Fitting a nanobody to a Bacteroidota acyl-CoA thioesterase

The surface this nanobody covers on a Bacteroidota acyl-CoA thioesterase runs from a short helix near the target's N terminus, through a loop and along a beta strand. Neighboring helices, strands and the C-terminal tail border it. All structures and binding outcomes here are computed predictions, with no experimental measurements behind them.

Target sequence: MIKPAREWDIPLGEFPLLSTDKLRYADTDRQGHINNALFSTFLETGRVELLQHLDLIKDSSPFSFVIASLQLDFMQQLYWPGQVHIATGISKLGRSSIHLHQALFQDQQCVARANTVIVQIENIGSKAVPFSEDRRQLLMSYQFSEI

Starting nanobody: QVQLVESGGGLVQAGGSLRLSCAVSGRTLRTGYMGWFRQAPGKEREFVATIRWSDGSTLYADSVKGRFTISRDTAKNMVFLQMNSLKIEDTALYYCAVTQSVFLTDPFREAFAAYWGQGTQVTVSS

Predicted starting complex, target first:
């Protein structure tokens, strides 16, 4: 059983990958808080940057990734103006799936935590495809260190 | 638990040299960065130097470039700061910090540190 996102507490600097996004005024609610619906978009940015950095998604590839699940826990409000730090790490690497712990931080405060699962699929037929050994090796470098 | 221990601070005359050491225990580093930050009395903590663990590439603050050298010993999980041609304005509490994160566009900033040492005092006298 995967530990609920609210229950793990991983410091920002323990995440294998950090991404940064600029907060937009257009995404605020009446009180100046970033609309919670956008948190999933920030988390997606982190996943895409990981995959692009590893050269696992490109136009010529017969494979792509789809999200299979997202468990998102809201911890604190995210405030405009400023930026958000998007923390991403692989908690478990399956045969064709990547299990991720992700978090959003502002000014070192954790504002959200997520457990995310994405699956490698072939573009034609949308069938799950096991990772090659080369792809597994690339992904393993972004797993959390054992603690 | 992860622990960082700095050593090598002390009192030195202007123009002199000191070598700081930082040992990381409780974890074997494989990725990320180690770095040195400093805080003078009444000032904000500032970046000094950082080294990427995987390949040893370095970055220095402009104020110390050419005078300070950061290095690492991966077998011992240690980072060092060789400080030459010390100036009075180098007087500060020097902190070691570590992160395991890779940054695609950002340098290692204070906000990204996972763990900090307690600091070692460097005092440069005239």
């Amino acid at each position: 059983m995967i530990k609920p996102a609210r229950e793990w507490d991983i410091p920002l600097g323990e995440f294998p990958l950090l991404s940064t996004d600029k907060l937009r005024y257009a995404d605020t609610d009446r009180q100046g808080h970033i609309n919670n619906a956008l948190f999933s978009t920030f988390l997606e940015t982190g996943r895409v940057e990981l995959l692009q950095h590893l050269d696992l998604i490109k136009d010529s590839s017969p494979f792509s990734f789809v999200i299979a699940s997202l468990q998102l826990d809201f911890m604190q409000q995210l405030y405009w103006p400023g930026q958000v730090h998007i923390a991403t790490g692989i908690s478990k690497l399956g045969r064709s799936s990547i299990h991720l712990h992700q978090a959003l931080f502002q000014d070192q405060q954790c504002v959200a935590r997520a457990n995310t699962v994405i699956v490698q699929i072939e573009n034609i037929g949308s069938k799950a495809v096991p990772f090659s050994e080369d792809r597994r090796q690339l992904l393993m470098s972004y797993q959390f260190s054992e603690i | 638990q992860v622990q960082l221990v700095e050593s090598g601070g002390g009192l030195v005359q202007a123009g002199g040299s000191l070598r700081l050491s930082c040992a990381v225990s409780g974890r074997t580093l494989r990725t990320g960065y180690m770095g040195w930050f400093r805080q003078a009395p009444g000032k904000e903590r500032e970046f000094v130097a950082t080294i990427r663990w995987s390949d040893g590439s370095t970055l220095y603050a402009d104020s110390v470039k050419g005078r300070f050298t950061i290095s690492r010993d991966t077998a011992k999980n240690m980072v060092f700061l060789q400080m030459n041609s010390l100036k009075i304005e180098d007087t500060a509490l020097y902190y070691c910090a570590v992160t395991q994160s890779v940054f695609l566009t950002d340098p290692f900033r204070e906000a990204f540190a996972a763990y900090w040492g307690q600091g070692t005092q460097v005092t440069v006298s005239s």

Numbering is sequential along each chain and follows no antibody scheme. Most starting contacts come from the binder's third binding loop, CDR3, whose Gln100 and Val102 pair backbone to backbone with target Gly13, Pro16 and Leu18. Each mutant is built on, and compared with, the best design so far, called the reference.

Thr99Leu is predicted to bind much worse. Binder Thr99 hydrogen bonds to the backbone of target Gly13, while the mutant cannot be placed on the target with confidence. Leucine is larger and has no hydroxyl, so lost bonding or crowding could be responsible.

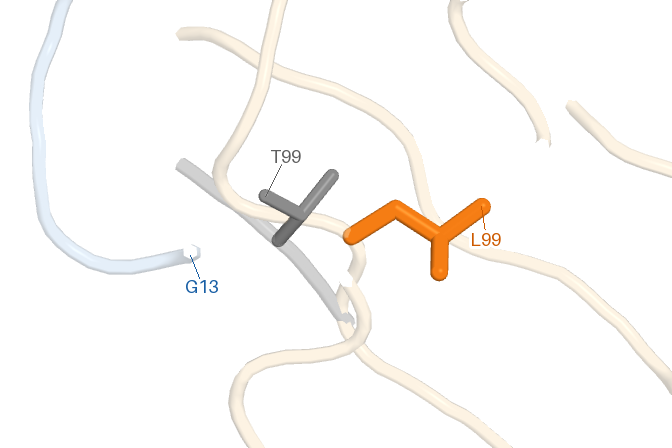
Thr99Leu overlaid on the reference pose near target Gly13, with the old side chain gray, the new one orange and the target blue. Dashes in these pictures mark polar contacts in a single prediction; some don't hold up in repeat predictions, and the text doesn't count them.

Arg30Lys + Glu110Gly + Tyr115Phe underperforms badly in silico and yields no reliable binding geometry. In the reference, binder Arg30 grazes the target's C-terminal region, Glu110 has no steady partner, and Tyr115 packs against and hydrogen bonds to target Glu14. Phenylalanine lacks the tyrosine hydroxyl, but the three effects cannot be separated.

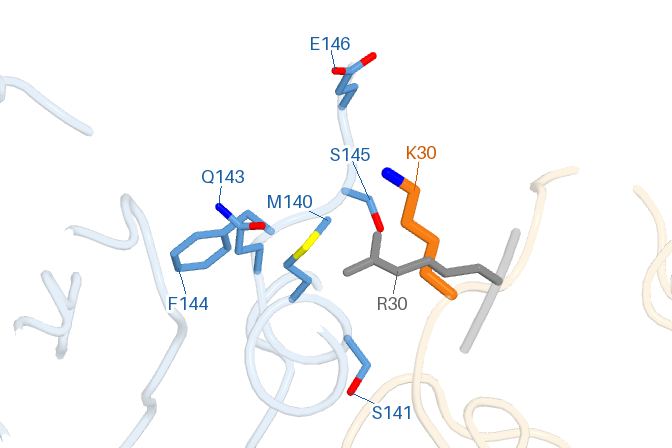
Arg30Lys beside target Met140, Ser141, Gln143 and Ser145.

With Ser101Leu + Leu104Gly + Asp106Gln, predicted binding is reduced. Binder Ser101 hydrogen bonds to the target backbone at Leu12, Gly13 and Phe15; Leu104 rests against target Leu17, Glu49 and His53; and Asp106 bonds to target Thr20. The mutant's placement is uncertain, and disturbing any of these sites could explain the loss.

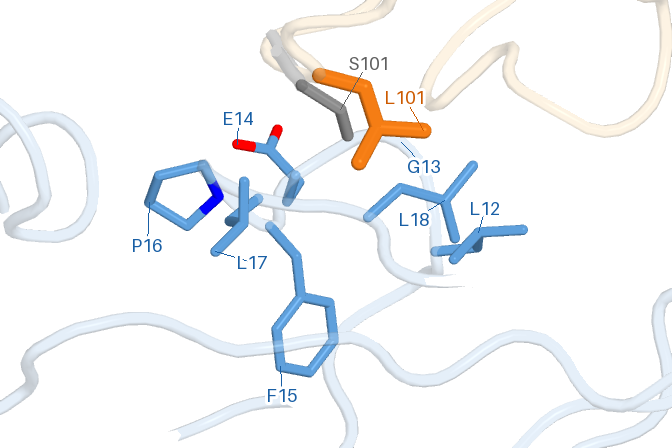
Ser101Leu with the target stretch from Leu12 to Leu18.

Ala113Asn is computed to be strongly unfavorable. Binder Ala113 only brushes target Gly13, and no dependable complex emerges with asparagine. So light a contact does not explain the result, though the loop may lack room for a larger, polar group.

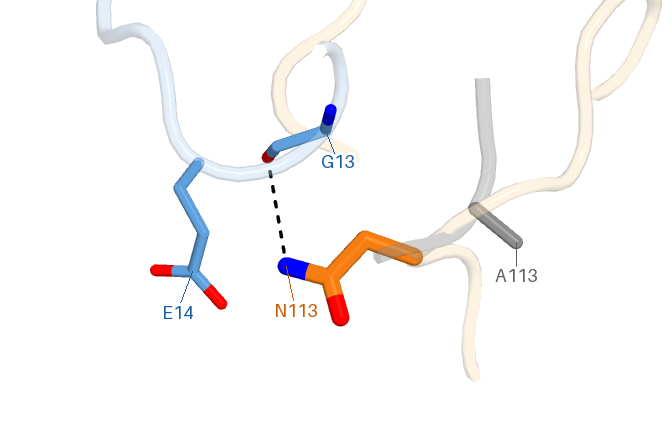
Ala113Asn near target Gly13 and Glu14.

Arg30Lys + Thr31Asn + Phe103Leu is predicted to bind better and becomes the reference. In the binder's CDR1 loop, Lys30 gives up arginine's faint contacts, while Asn31 just reaches target Ser141. Leu103 lies against target Leu18, as phenylalanine did. Two hydrogen bonds appear nearby, one between the backbones of binder Leu104 and target Leu18, the other from binder Thr105 to the backbone of target Thr20. CDR3 seems to sit better along the strand, although no single substitution can take the credit.

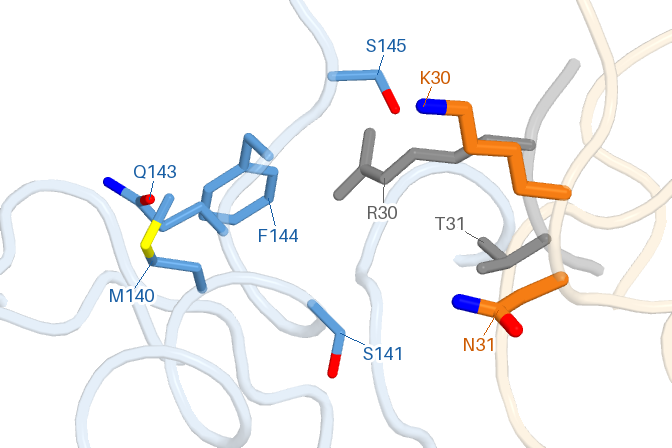
Arg30Lys and Thr31Asn with target Met140, Ser141, Gln143 and Ser145.

Tyr115Gly leaves predicted binding essentially unchanged, and the reference keeps its tyrosine. Glycine loses both the packing and the hydrogen bond with target Glu14, so these contacts appear dispensable. That makes the missing hydroxyl a weak explanation for the earlier result involving Tyr115Phe.

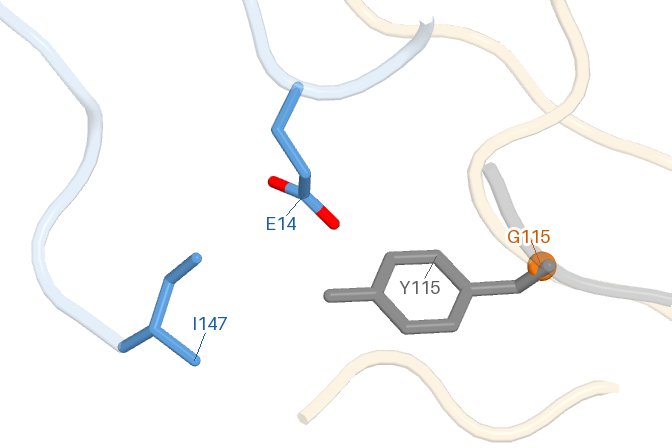
Tyr115Gly near target Glu14 and Ile147.

Ser101Gly outperforms the reference in silico and is carried forward. The serine bonds to the backbone of target Phe15 and leans on Leu18, whereas glycine only skims target Phe15 and Pro16. Binder Val102 and Phe112 also lose their packing against target Leu17 and Leu18, respectively. These losses do not explain a gain; perhaps glycine's backbone freedom suits this version of the loop.

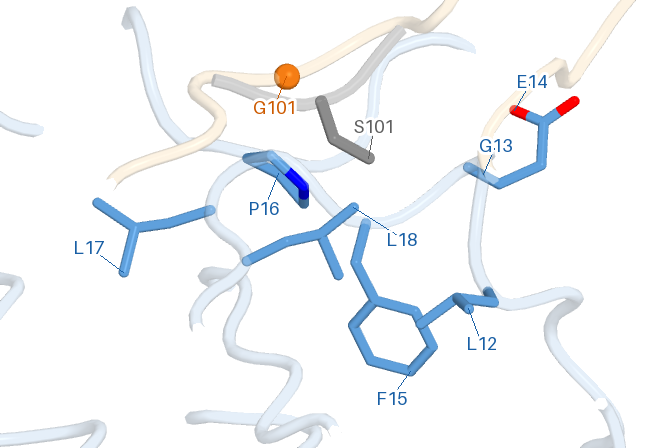
Ser101Gly alongside target residues Leu12 through Leu18.

Predicted binding is sharply reduced by Asp106Asn. Binder Asp106 hydrogen bonds to target Thr20, and the mutant has no trustworthy docked position. Asparagine is nearly the same size but replaces a charged carboxylate with a neutral amide, suggesting that the charge, or having two acceptor oxygens, matters here.

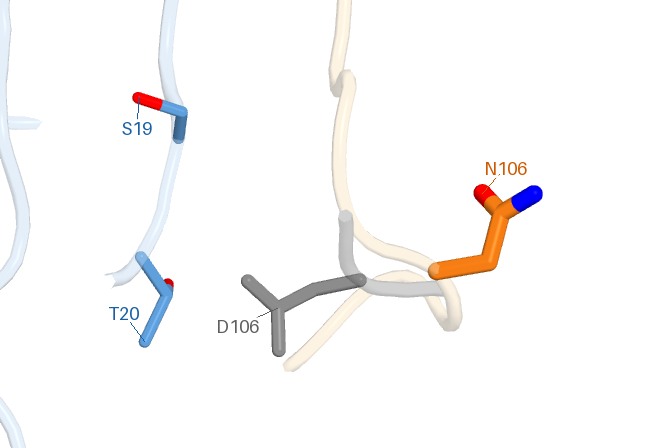
Asp106Asn next to target Ser19 and Thr20.

Arg27Tyr + Val102Met + Ala111Tyr is computed to be favorable, and all three substitutions enter the reference. Met102 keeps valine's backbone bonds and its contact with target Tyr142, while its longer, flexible side chain also reaches target Leu17 and His53. Where Ala111 hardly met the target, Tyr111 lies against target Leu12, His85, Asp107 and Gln108 and bonds to the Gln108 backbone. Tyr27 loses arginine's contact with target Ser145, and binder Tyr115 stops packing against target Glu14. Fuller packing at 102 and 111 plausibly outweighs these losses, but neither substitution is tested alone.

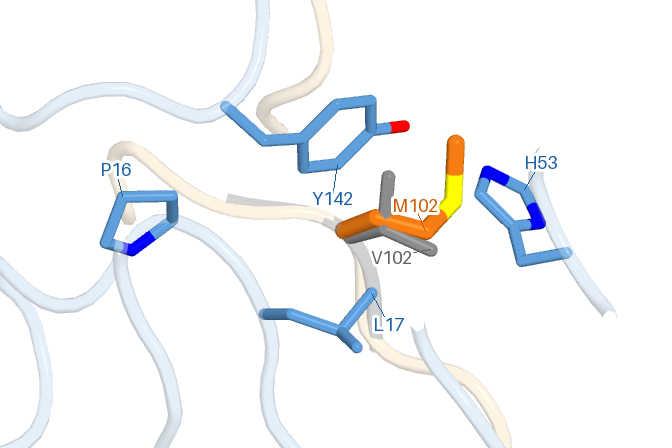
Val102Met among target Pro16, Leu17, His53 and Tyr142.

Leu103Ile + Tyr111Arg + Tyr115Phe is predicted to bind far worse, with no convincing pose. Isoleucine moves a branch next to the backbone at the contact with target Leu18, arginine puts a flexible, charged chain where a ring met target Leu12 and His85, and phenylalanine cannot make tyrosine's bond to target Glu14. Given the tolerance for glycine at 115, the first two are likelier suspects.

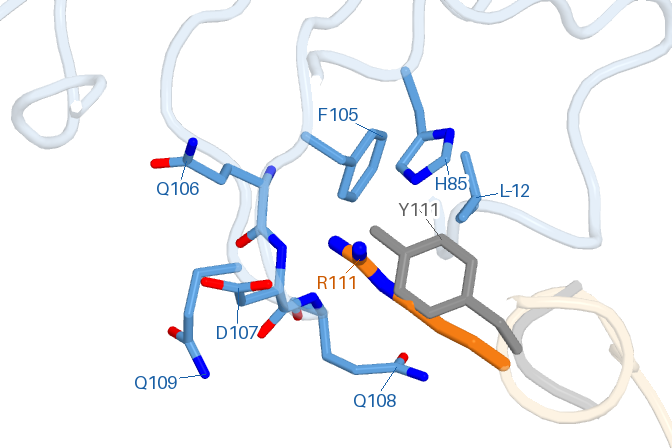
Tyr111Arg overlaid on the reference pose, with target Leu12, His85, Asp107 and Gln108.

Leu104His underperforms by a wide margin in silico. Binder Leu104 nestles against target Leu17, Ser19, Glu49 and His53 and pairs with the Leu18 backbone. Histidine retains only a glancing contact with Leu18, and binder Thr105 loses its bond to target Thr20. Extra packing by binder Phe112 and Tyr115 does not compensate. A flat, polar ring probably fits this spot poorly and loosens the strand pairing.

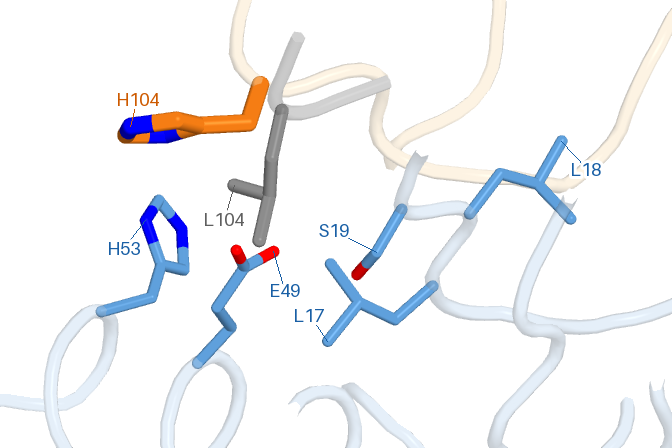
Leu104His with target Leu17, Leu18, Ser19, Glu49 and His53.

With Gly101Ser, predicted binding is improved, so serine returns to the reference. It replaces glycine's light contacts with the bond to the backbone of target Phe15 and packing against Leu18. Binder Thr105, Phe112 and Tyr115 also gain packing against target Ser19, Leu18 and Glu14, respectively. The opposite substitution was favorable before positions 27, 102 and 111 changed, so the preference at 101 seems to depend on the surrounding sequence.

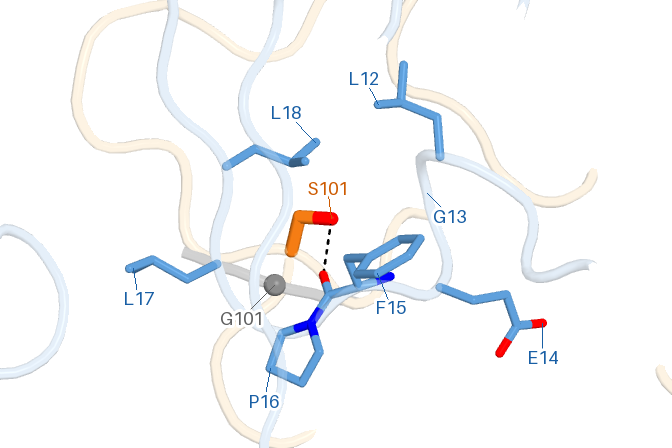
Gly101Ser beside target residues Leu12 through Leu18.

Asn31His is computed to be highly unfavorable. In this reference, binder Asn31 bonds to the backbone of target Ser141 and rests against Tyr142. Histidine still touches Tyr142 but shifts its hydrogen bond to that residue. Meanwhile, binder Met102, Thr105 and Tyr111 lose packing against target Tyr142, Ser19 and Leu12, respectively. The bulkier ring may gain its bond at the cost of CDR3's fit.

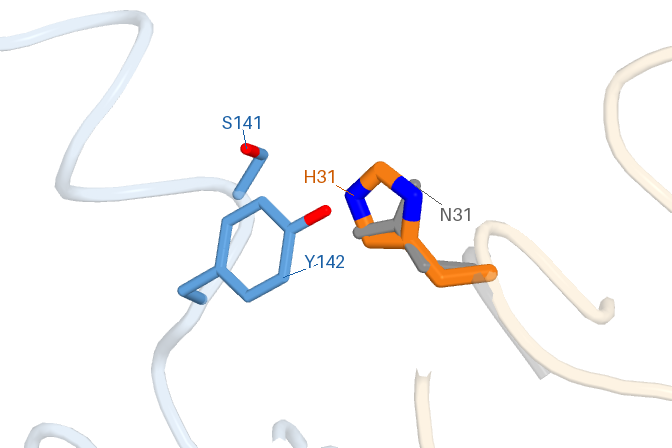
Asn31His against target Ser141 and Tyr142.

For Leu103Phe + Leu104Ile + Asp106Ala, predicted binding is greatly reduced. Phe103 still meets target Leu18. Ile104 preserves the backbone pairing and the contact with target Leu17 but loses Ser19, Glu49 and His53, while Ala106 cannot bond to target Thr20. Packing also thins at binder positions 101, 105 and 111, although Ser101 gains a bond to the backbone of target Leu12. The earlier single mutants point toward 104 and 106, without settling their shares.

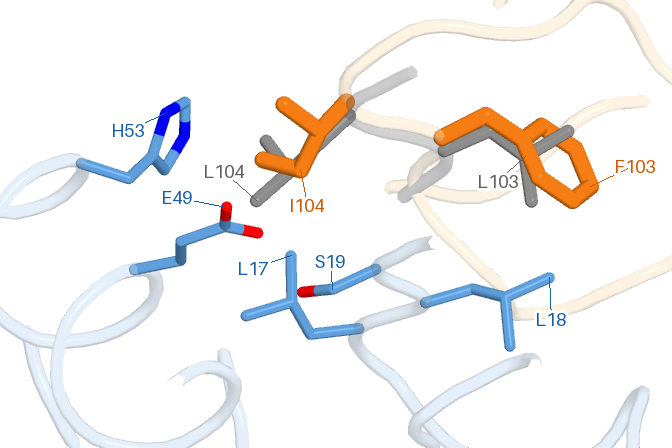
Leu104Ile and Leu103Phe with target Leu17, Leu18, Ser19, Glu49 and His53.

Asn31Thr is predicted to bind much worse, so asparagine stays. Threonine merely grazes target Ser141, without the backbone bond or the Tyr142 packing, and binder Tyr115 loses its packing against target Glu14. This reversion isolates the value of Asn31 in the present sequence. Its amide apparently reaches the target backbone in a way that neither the shorter threonine nor the larger histidine matches.

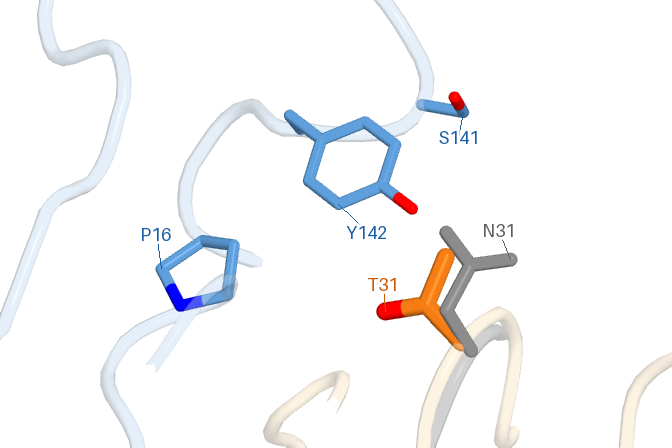
Asn31Thr near target Pro16, Ser141 and Tyr142.

The best design overall is the reference established by Gly101Ser. It differs from the start by Arg27Tyr + Arg30Lys + Thr31Asn + Val102Met + Phe103Leu + Ala111Tyr, has a confidently modelled interface and is predicted to bind far better.

Final nanobody: QVQLVESGGGLVQAGGSLRLSCAVSGYTLKNGYMGWFRQAPGKEREFVATIRWSDGSTLYADSVKGRFTISRDTAKNMVFLQMNSLKIEDTALYYCAVTQSMLLTDPFREYFAAYWGQGTQVTVSS

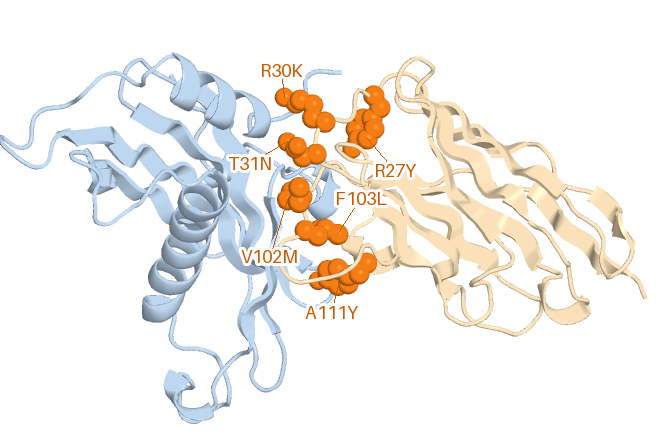
The whole final complex, with the target pale blue, the binder pale orange and side chains that differ from the start as orange spheres.

The predictions favor a CDR3 that follows the target backbone from Gly13 to Thr20, making hydrogen bonds along the way. The clearest side-chain preferences in the binder are a small hydroxyl-bearing threonine at 99, a nonpolar leucine at 104, a charged aspartate at 106 and a compact alanine at 113, with asparagine at 31 reaching target Ser141. Methionine at 102, leucine at 103 and tyrosine at 111 supply favored packing, though their support comes from combined substitutions. Position 101 does best with a small residue, serine in the final context, while 115 can lose its ring at little predicted cost where that is tested.

The changes to avoid are extra bulk at 99 or 113, histidine at 104, histidine or threonine at 31, and loss of the carboxylate at 106, even to a residue as similar as asparagine.